A nanobody against the bS18-alanine N-acetyltransferase of Actinomycetes, substitution by substitution

The target is [ribosomal protein bS18]-alanine N-acetyltransferase from Actinomycetes, and the chain shown may be one domain of it.

Target sequence: MNIRDAEPADLDAIWEIERAVFGAEAWSREMMREELHADHRRYVVLVDEADEVRGYAGLLVIGDESDIQTIAVDPGTRGGGCGRALMNTLLDTAAERGATQTFLEVRADKPVPRALYASLGFAEIGIRPRYYQPDDVDAIVMRLDMKERR

Starting nanobody, numbered sequentially along the chain rather than by an antibody scheme: QVQLVESGGGSVQAGGSLRLSCAASGRTISEYSVAWFRQAPGKERENVAVIREDGSSLYYAESVKGRFTISRDNAKNTVYLQMNSLKPEDTAVYYCAAFGRFRRRPPSGGSTLYWGQGTQVTVSS

Modelled complex:
């Protein structure tokens, strides 16, 4: 497994994973396309030895703050620290671009991602009540002070 | 979809002040972080200030610290940039941009970053 910059040709593979992982919450194909070409972002893909896309993640950096826009690993590929590798790639980029804080939002009912983010040094700082629809699930807002990154 | 309109630009002598407004329509600005950017001729667009949706984090570029103040008035659906002690190097087109943490809501015409059309600020010596 290797991580490289996302390319326009990766769009359909990324969007297939987006739909499989996020279902009704998935971004549209057009929104994903715009993100891949947009300023102030970095999107990366996790690829196997055949250069097949198995995961992706995206970062937005504005000022000294950054946001993890999305992160997903193909369900058939999960395990082996793929989520951590994607996160570390984005956090390295955030640090290079001068971010002192990184934010993300995660479903309250997803303990594995929450544990991963906590292990990287993210702290829960708030809740957006009933944010994810139609499931009516809270979003947990997490913040990493980049000096406290683990 | 949120639409942003900047106003308050104009010409001013060095040392003067201007207040820029970023008025939002379509959605409430209270759910967005808002950034001011500027672009001088021949330069890349640079971020000068950021305010989060709850006002809990403020950021200023080093070149404007102590002179510029970003604020929000959610009742008026507007974000402001107060620019004091203006210098010729502050001359640029100023843009507001709204960005939010709404990435998981169904994207009916959505984007992760919305731009205004810009307002010109010119500071003469």
């Amino acid at each position: 497994m290797n991580i490289r910059d996302a390319e326009p040709a990766d769009l359909d593979a990324i969007w297939e994973i987006e739909r499989a992982v996020f279902g009704a919450e998935a971004w549209s194909r057009e929104m994903m396309r715009e993100e891949l070409h947009a300023d102030h972002r970095r999107y990366v893909v996790l690829v196997d030895e055949a250069d097949e896309v198995r995961g992706y993640a995206g970062l937005l950096v504005i000022g000294d703050e950054s946001d993890i826009q999305t992160i997903a690993v193909d369900p058939g590929t999960r395990g082996g620290g793929c989520g951590r590798a994607l996160m570390n790639t984005l956090l390295d980029t955030a640090a290079e671009r001068g971010a002192t804080q990184t934010f993300l939002e995660v479903r309250a009912d997803k303990p594995v991602p929450r544990a991963l983010y906590a292990s990287l040094g993210f702290a829960e700082i708030g809740i957006r009540p009933r944010y994810y629809q139609p499931d009516d699930v809270d979003a947990i807002v997490m913040r990493l002070d980049m000096k406290e990154r683990r | 979809q949120v639409q942003l309109v900047e106003s308050g630009g104009g010409s001013v002598q060095a040392g003067g002040s201007l207040r820029l407004s970023c008025a939002a329509s379509g959605r409430t600005i209270s759910e967005y972080s808002v950034a001011w950017f500027r672009q001088a001729p021949g330069k890349e667009r640079e971020n000068v200030a950021v305010i989060r949706e709850d006002g809990s984090s403020l950021y200023y570029a080093e070149s404007v610290k102590g002179r510029f103040t970003i604020s929000r008035d959610n009742a008026k659906n507007t974000v402001y940039l107060q620019m004091n002690s203006l210098k010729p190097e502050d001359t640029a087109v100023y843009y507001c941009a709204a960005f939010g943490r709404f990435r998981r809501r169904p994207p009916s015409g959505g984007s992760t970053l919305y731009w205004g059309q810009g307002t010109q600020v010119t500071v003469s010596s």

The structures and the verdicts on binding given here are all computed; nothing was measured in the laboratory.

Let's talk about R103->L/R105->G, two substitutions in the binder's CDR3. Together they are predicted to hurt binding to the target badly. In the parent, here the starting design, R103 makes a backbone hydrogen bond to the target's W27 and lies against W27 and Q69, while R105 covers the target's Y131. With both changed, the model finds no placement it trusts, so there are no new contacts to read. Losing two large, charged side chains may be too much, but this round cannot say which matters. The parent is kept.

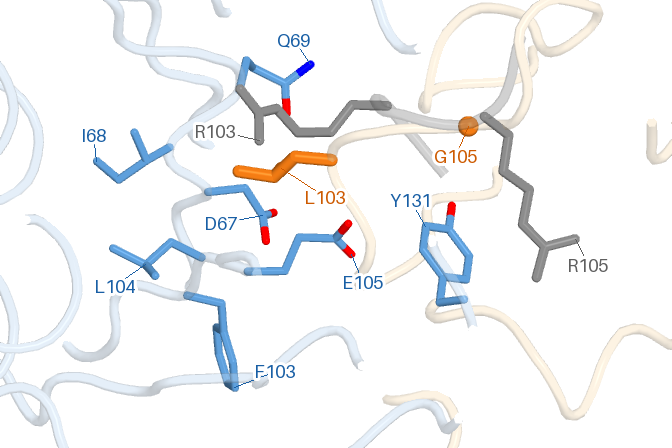
Close-up of R103->L/R105->G, with the old side chains gray, the new ones orange and the target's residues, including Q69, E105 and Y131, blue. Each close-up shows one of several predicted models, with close polar atoms joined by dashes; the description keeps to bonds found in a majority of the models.

Under R103->V/L113->D, predicted affinity for the target goes down. Binder residue 113, late in CDR3, rests on the target's R41 as leucine; as aspartate it forms a salt bridge with R41 instead. V103 gives up W27 and Q69 and sits against the target's E105, and the framework residue F37 loses its contact with I62. The new charge pair apparently does not make up for what goes missing, though the two substitutions cannot be told apart. The parent stays.

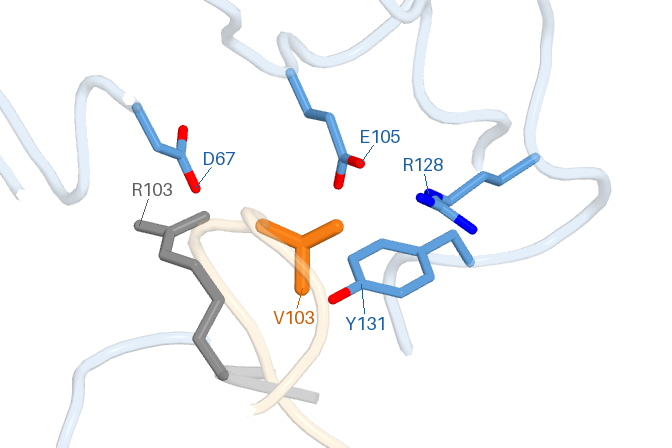
Close-up of R103->V, the old binder laid onto the new pose, with the target's D67, E105, R128 and Y131.

If R105->G alone is applied to the binder, predicted binding will go down sharply. R105 lies against the target's Y131 in the parent, and with glycine there the model no longer settles on a reliable pose. The likely reason is simple: glycine has no side chain with which to cover the tyrosine ring. The parent is unchanged.

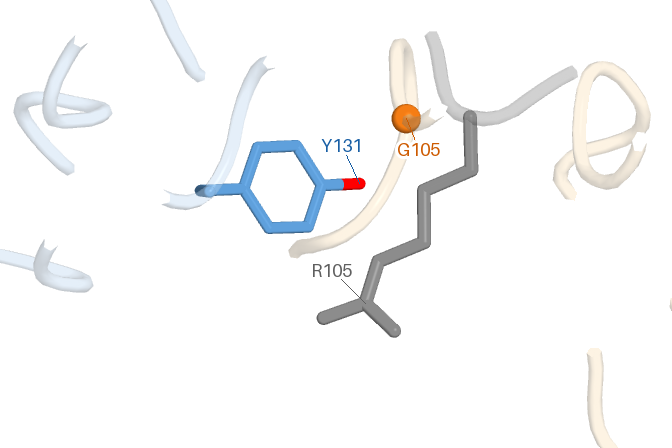
Close-up of R105->G beside the target's Y131.

It seems that the S57->N/S111->F variant is predicted to bind the target far less strongly than the parent. Neither serine does much beforehand: S57, in CDR2, grazes the target's Q101, and S111, in CDR3, grazes M31 and E34. The variant has no dependable pose. Phenylalanine is much bulkier than serine and may not fit beside M31 and E34, but S57->N came along with it, so the blame remains unassigned. The parent carries on.

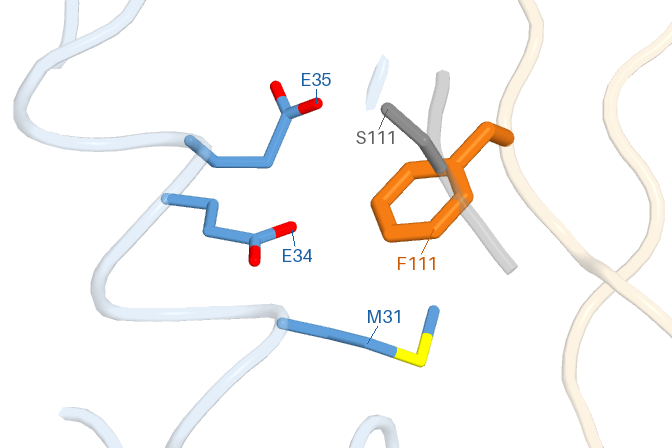
Close-up of S111->F near the target's M31, E34 and E35.

What is modeled in this case is R103->L on its own, and it appears to leave predicted binding to the target about where it was. L103 loses the parent's contacts with W27 and Q69 and only brushes the target's E105 and Y131. Its neighbors shift, however: R104 gains E105 and lets go of Y132, while R105 picks up a salt bridge with the target's E18 and a contact with F22. Those gains may offset the loss. Since leucine is tolerated here, R105->G probably did most of the harm when the two were combined. The parent is retained.

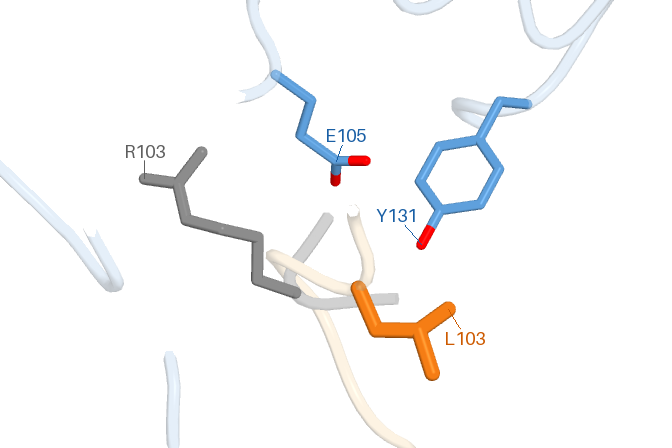
Close-up of R103->L, the old binder laid onto the new pose, with the target's E105 and Y131.

Introducing R101->K/L113->F into the binder leaves its predicted affinity for the target roughly unchanged. R101, in CDR3, lies against the target's D67; the lysine only skims E105. At 113, the side chain moves from R41 to the target's L60 and I62, where a greasy aromatic ring is at home. That hydrophobic contact may balance the weaker one at 101. The parent remains in place.

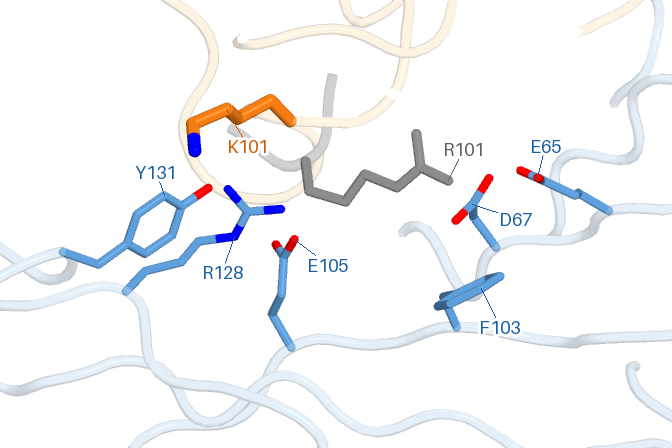
Close-up of R101->K among the target's E65, D67, F103, E105, R128 and Y131.

Let's talk about V50->I/T112->R. The pair is predicted to hurt binding to the target severely. V50, in CDR2, has only a light contact with the target's I62, but T112, in CDR3, is busy: it lies against W27 and E35 and hydrogen-bonds to E35 and R41. The variant yields no pose worth trusting. A long, positively charged arginine probably sits poorly where a small threonine was, close to the target's own R41, although V50->I is not ruled out as a contributor. The parent is kept.

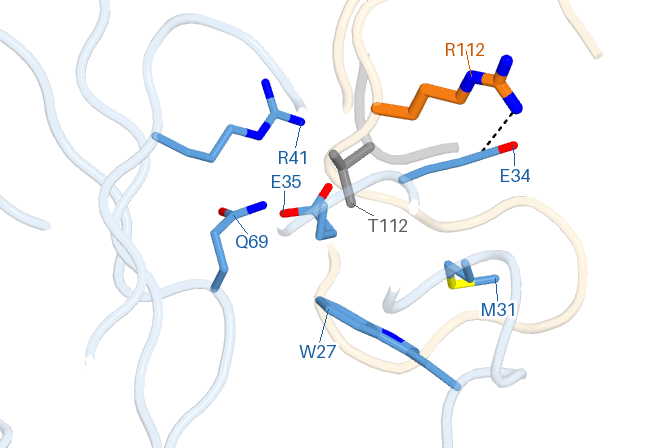
Close-up of T112->R near the target's W27, M31, E34, E35, R41 and Q69.

Under R103->P, predicted affinity for the target holds about steady. The contacts do too: P103 keeps the backbone hydrogen bond to the target's W27 and still lies against W27 and Q69. The arginine's charge therefore seems to have been doing little at this position. The parent does not change.

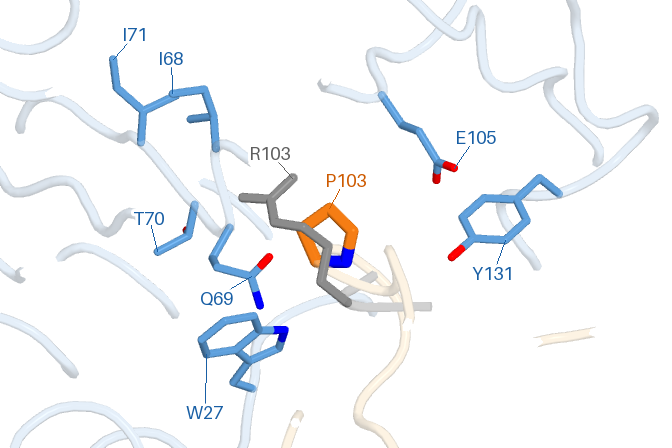
Close-up of R103->P with the target's W27, Q69, E105 and Y131 among the residues drawn.

If R52->Y/P106->E is applied to the binder, predicted binding will go up. In the parent, R52 of CDR2 makes a salt bridge with the target's E65 and lies against E65 and F103. Y52 stays against E65, and its side chain hydrogen-bonds to D64 and to the backbone of I62, D64 and E65. Residue 106, in CDR3, has no lasting target contact either as proline or as glutamate. F99 loses L60 and R101 loses D67, so the gain most likely comes from tyrosine's polar, aromatic side chain, though the pair was not split. This variant becomes the parent.

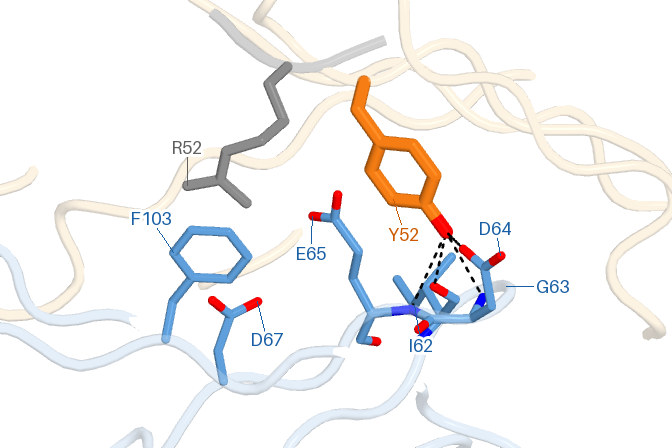
Close-up of R52->Y with the target's I62, G63, D64, E65, D67 and F103.

It seems that the R105->S/T112->S variant is predicted to bind the target about as strongly as the new parent. S105 keeps the backbone hydrogen bond to the target's Y131 and still lies against that ring. S112 keeps its hydrogen bonds to E35 and R41 but loses Q69 and the packing against W27 and E35. Nearby, R103 trades its backbone hydrogen bond to W27 for a salt bridge with E35. Serine, like threonine, is small and carries a hydroxyl, which may be why it is accepted at 112. The parent stays as it was.

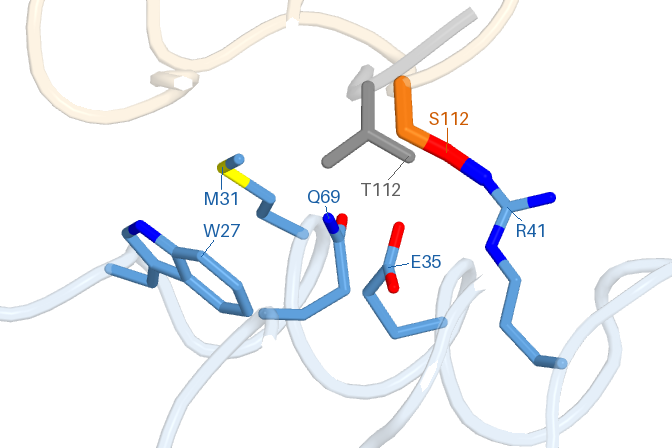
Close-up of T112->S with the target's W27, M31, E35, R41 and Q69.

What is modeled in this case is R103->N/G109->A, and it appears to impair predicted binding to the target heavily. In this parent R103 has a salt bridge with the target's D67 as well as its backbone hydrogen bond to W27; G109, also in CDR3, just grazes S28. The variant has no convincing pose. Asparagine cannot form that salt bridge, yet leucine and proline were tolerated at 103 in the earlier parent, so lost charge is a thin explanation. The contacts do not settle it. The parent is retained.

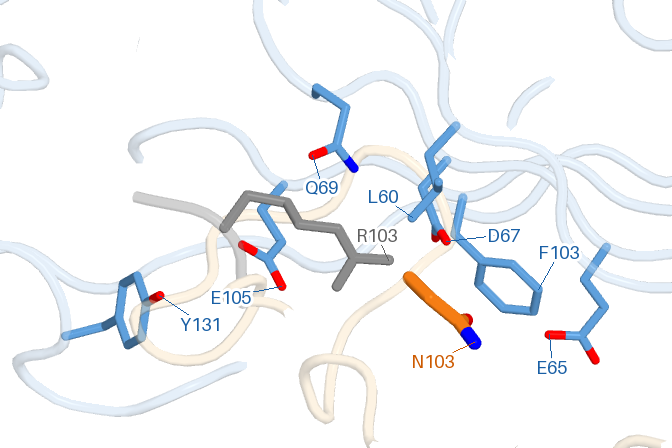
Close-up of R103->N, laid onto the earlier design's pose, with the target's D67, Q69, E105 and Y131 among the residues drawn.

Introducing F99->L/R101->Y into the binder greatly decreases its predicted affinity for the target. F99 lies against the target's I62, and R101 forms a salt bridge with E65 while resting on the target's F103. Neither replacement can be placed with confidence. Tyrosine lacks the positive charge that faces E65, a plausible cause, but the smaller leucine at 99 could also contribute. The parent carries on.

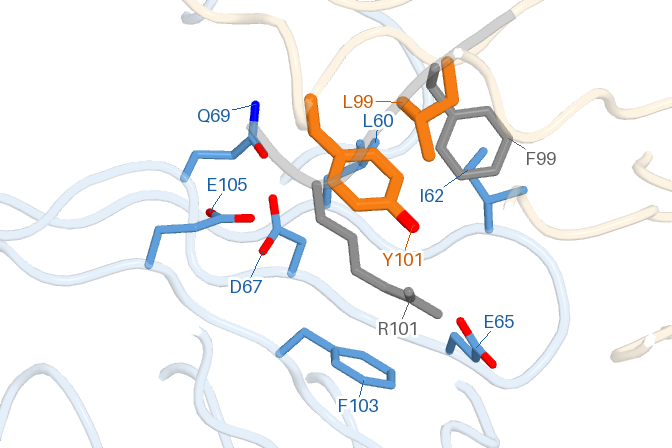
Close-up of R101->Y/F99->L with the target's L60, I62, E65, D67 and F103 among the residues drawn.

Let's talk about L113->E, made alone. It is predicted to help binding to the target. L113 rests on the target's R41 and I62; E113 forms a salt bridge with R41 instead. There is a price, as F37 loses I62, N47 loses its hydrogen bond to the backbone of G63, and R101 loses F103. The likely explanation is that a negative charge answers R41 better than a greasy side chain does. This variant is the new parent.

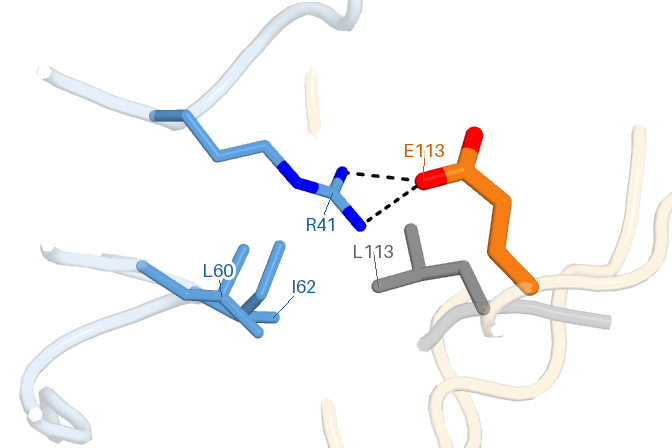
Close-up of L113->E with the target's R41, L60 and I62.

Under F102->L/G110->A, predicted affinity for the target goes down. On contacts alone this is hard to explain. F102, in CDR3, only skims the target's Q69 and Y131, whereas L102 settles against W27 and Q69; A110 grazes M31 just as the glycine did. F99 even gains L60, and R101 gains F103. Nothing listed accounts for the drop, and the two substitutions are not separated. The parent is kept.

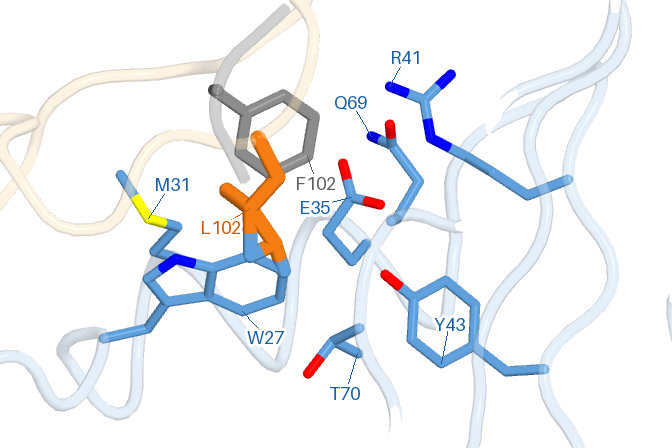
Close-up of F102->L with the target's W27, M31, E35, R41, Y43, Q69 and T70.

If S33->I is applied to the binder, predicted binding will stay roughly flat. S33, in CDR1, has no lasting contact with the target; isoleucine reaches I62, while F99 gains L60 and R103 gains W27. Extra hydrophobic contact at this edge seems to add little. The parent is unchanged.

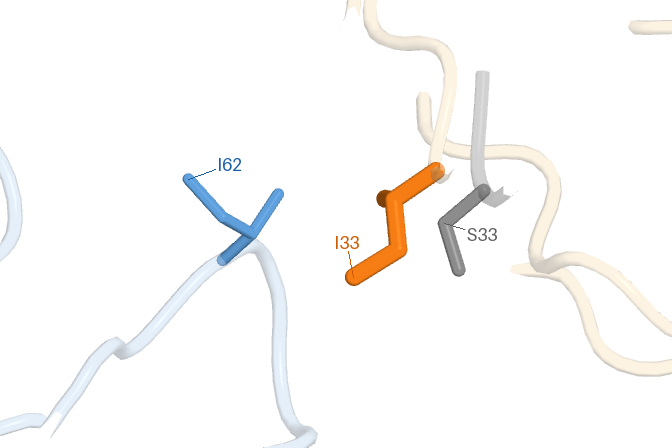
Close-up of S33->I with the target's I62.

It seems that the S33->I/R103->L variant is predicted to bind the target about as strongly as the parent. I33 again meets I62, and F99 again gains L60. L103 lies against the target's W27 and M31, where the arginine only skimmed W27, Q69 and Y131. Leucine suits those hydrophobic neighbors, but the better fit brings no clear gain. The parent stands.

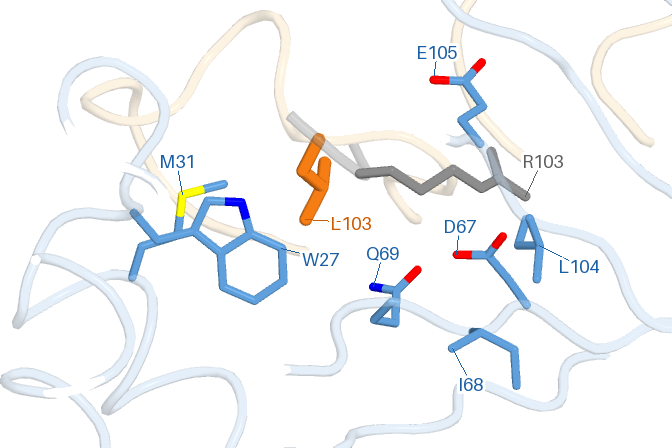
Close-up of R103->L with the target's W27, M31, Q69 and E105 among the residues drawn.

The best design overall is therefore the parent that carries R52->Y, P106->E and L113->E. It is predicted to bind far better than the starting nanobody, with moderate confidence in its interface.

Final sequence: QVQLVESGGGSVQAGGSLRLSCAASGRTISEYSVAWFRQAPGKERENVAVIYEDGSSLYYAESVKGRFTISRDNAKNTVYLQMNSLKPEDTAVYYCAAFGRFRRREPSGGSTEYWGQGTQVTVSS

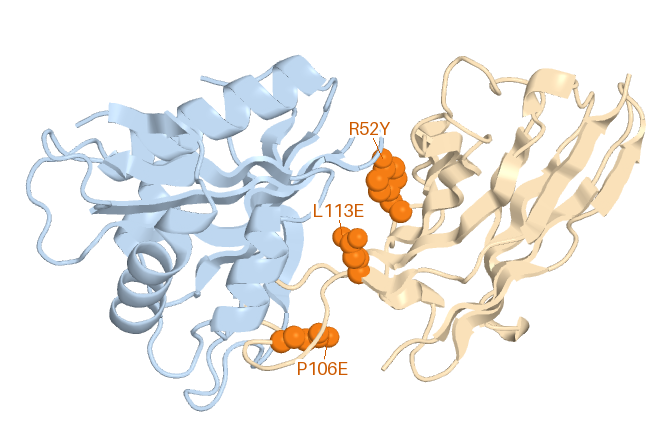
The whole final complex, target pale blue and binder pale orange, with the side chains that differ from the start as orange spheres.

For this target, the predictions favor a binder that matches its polar and charged groups. Position 52 does well with tyrosine, hydrogen-bonding around D64 and E65, though that gain came together with P106->E. Position 113 favors glutamate, facing R41; aspartate made the same salt bridge but appeared only in a weaker pair. R104 was never varied, yet in the final model it carries much of the interface, with a salt bridge to E18, hydrogen bonds to T70 and the backbone of E25, and contacts with F22, W27 and Y132, so it is best left alone. Position 112 wants a small hydroxyl side chain near E35 and R41, and arginine there is a risk. Position 105 needs some side chain over Y131: serine can serve, glycine should be avoided. Position 101 probably wants a positive charge, and F99 is safest kept, though they failed only as a pair. Position 103 is forgiving of leucine and proline, while valine and asparagine appeared only in pairs that lost ground. Bulk at 111 and changes at 102, 109 and 110 look unwise, with the same caution that none was tested alone.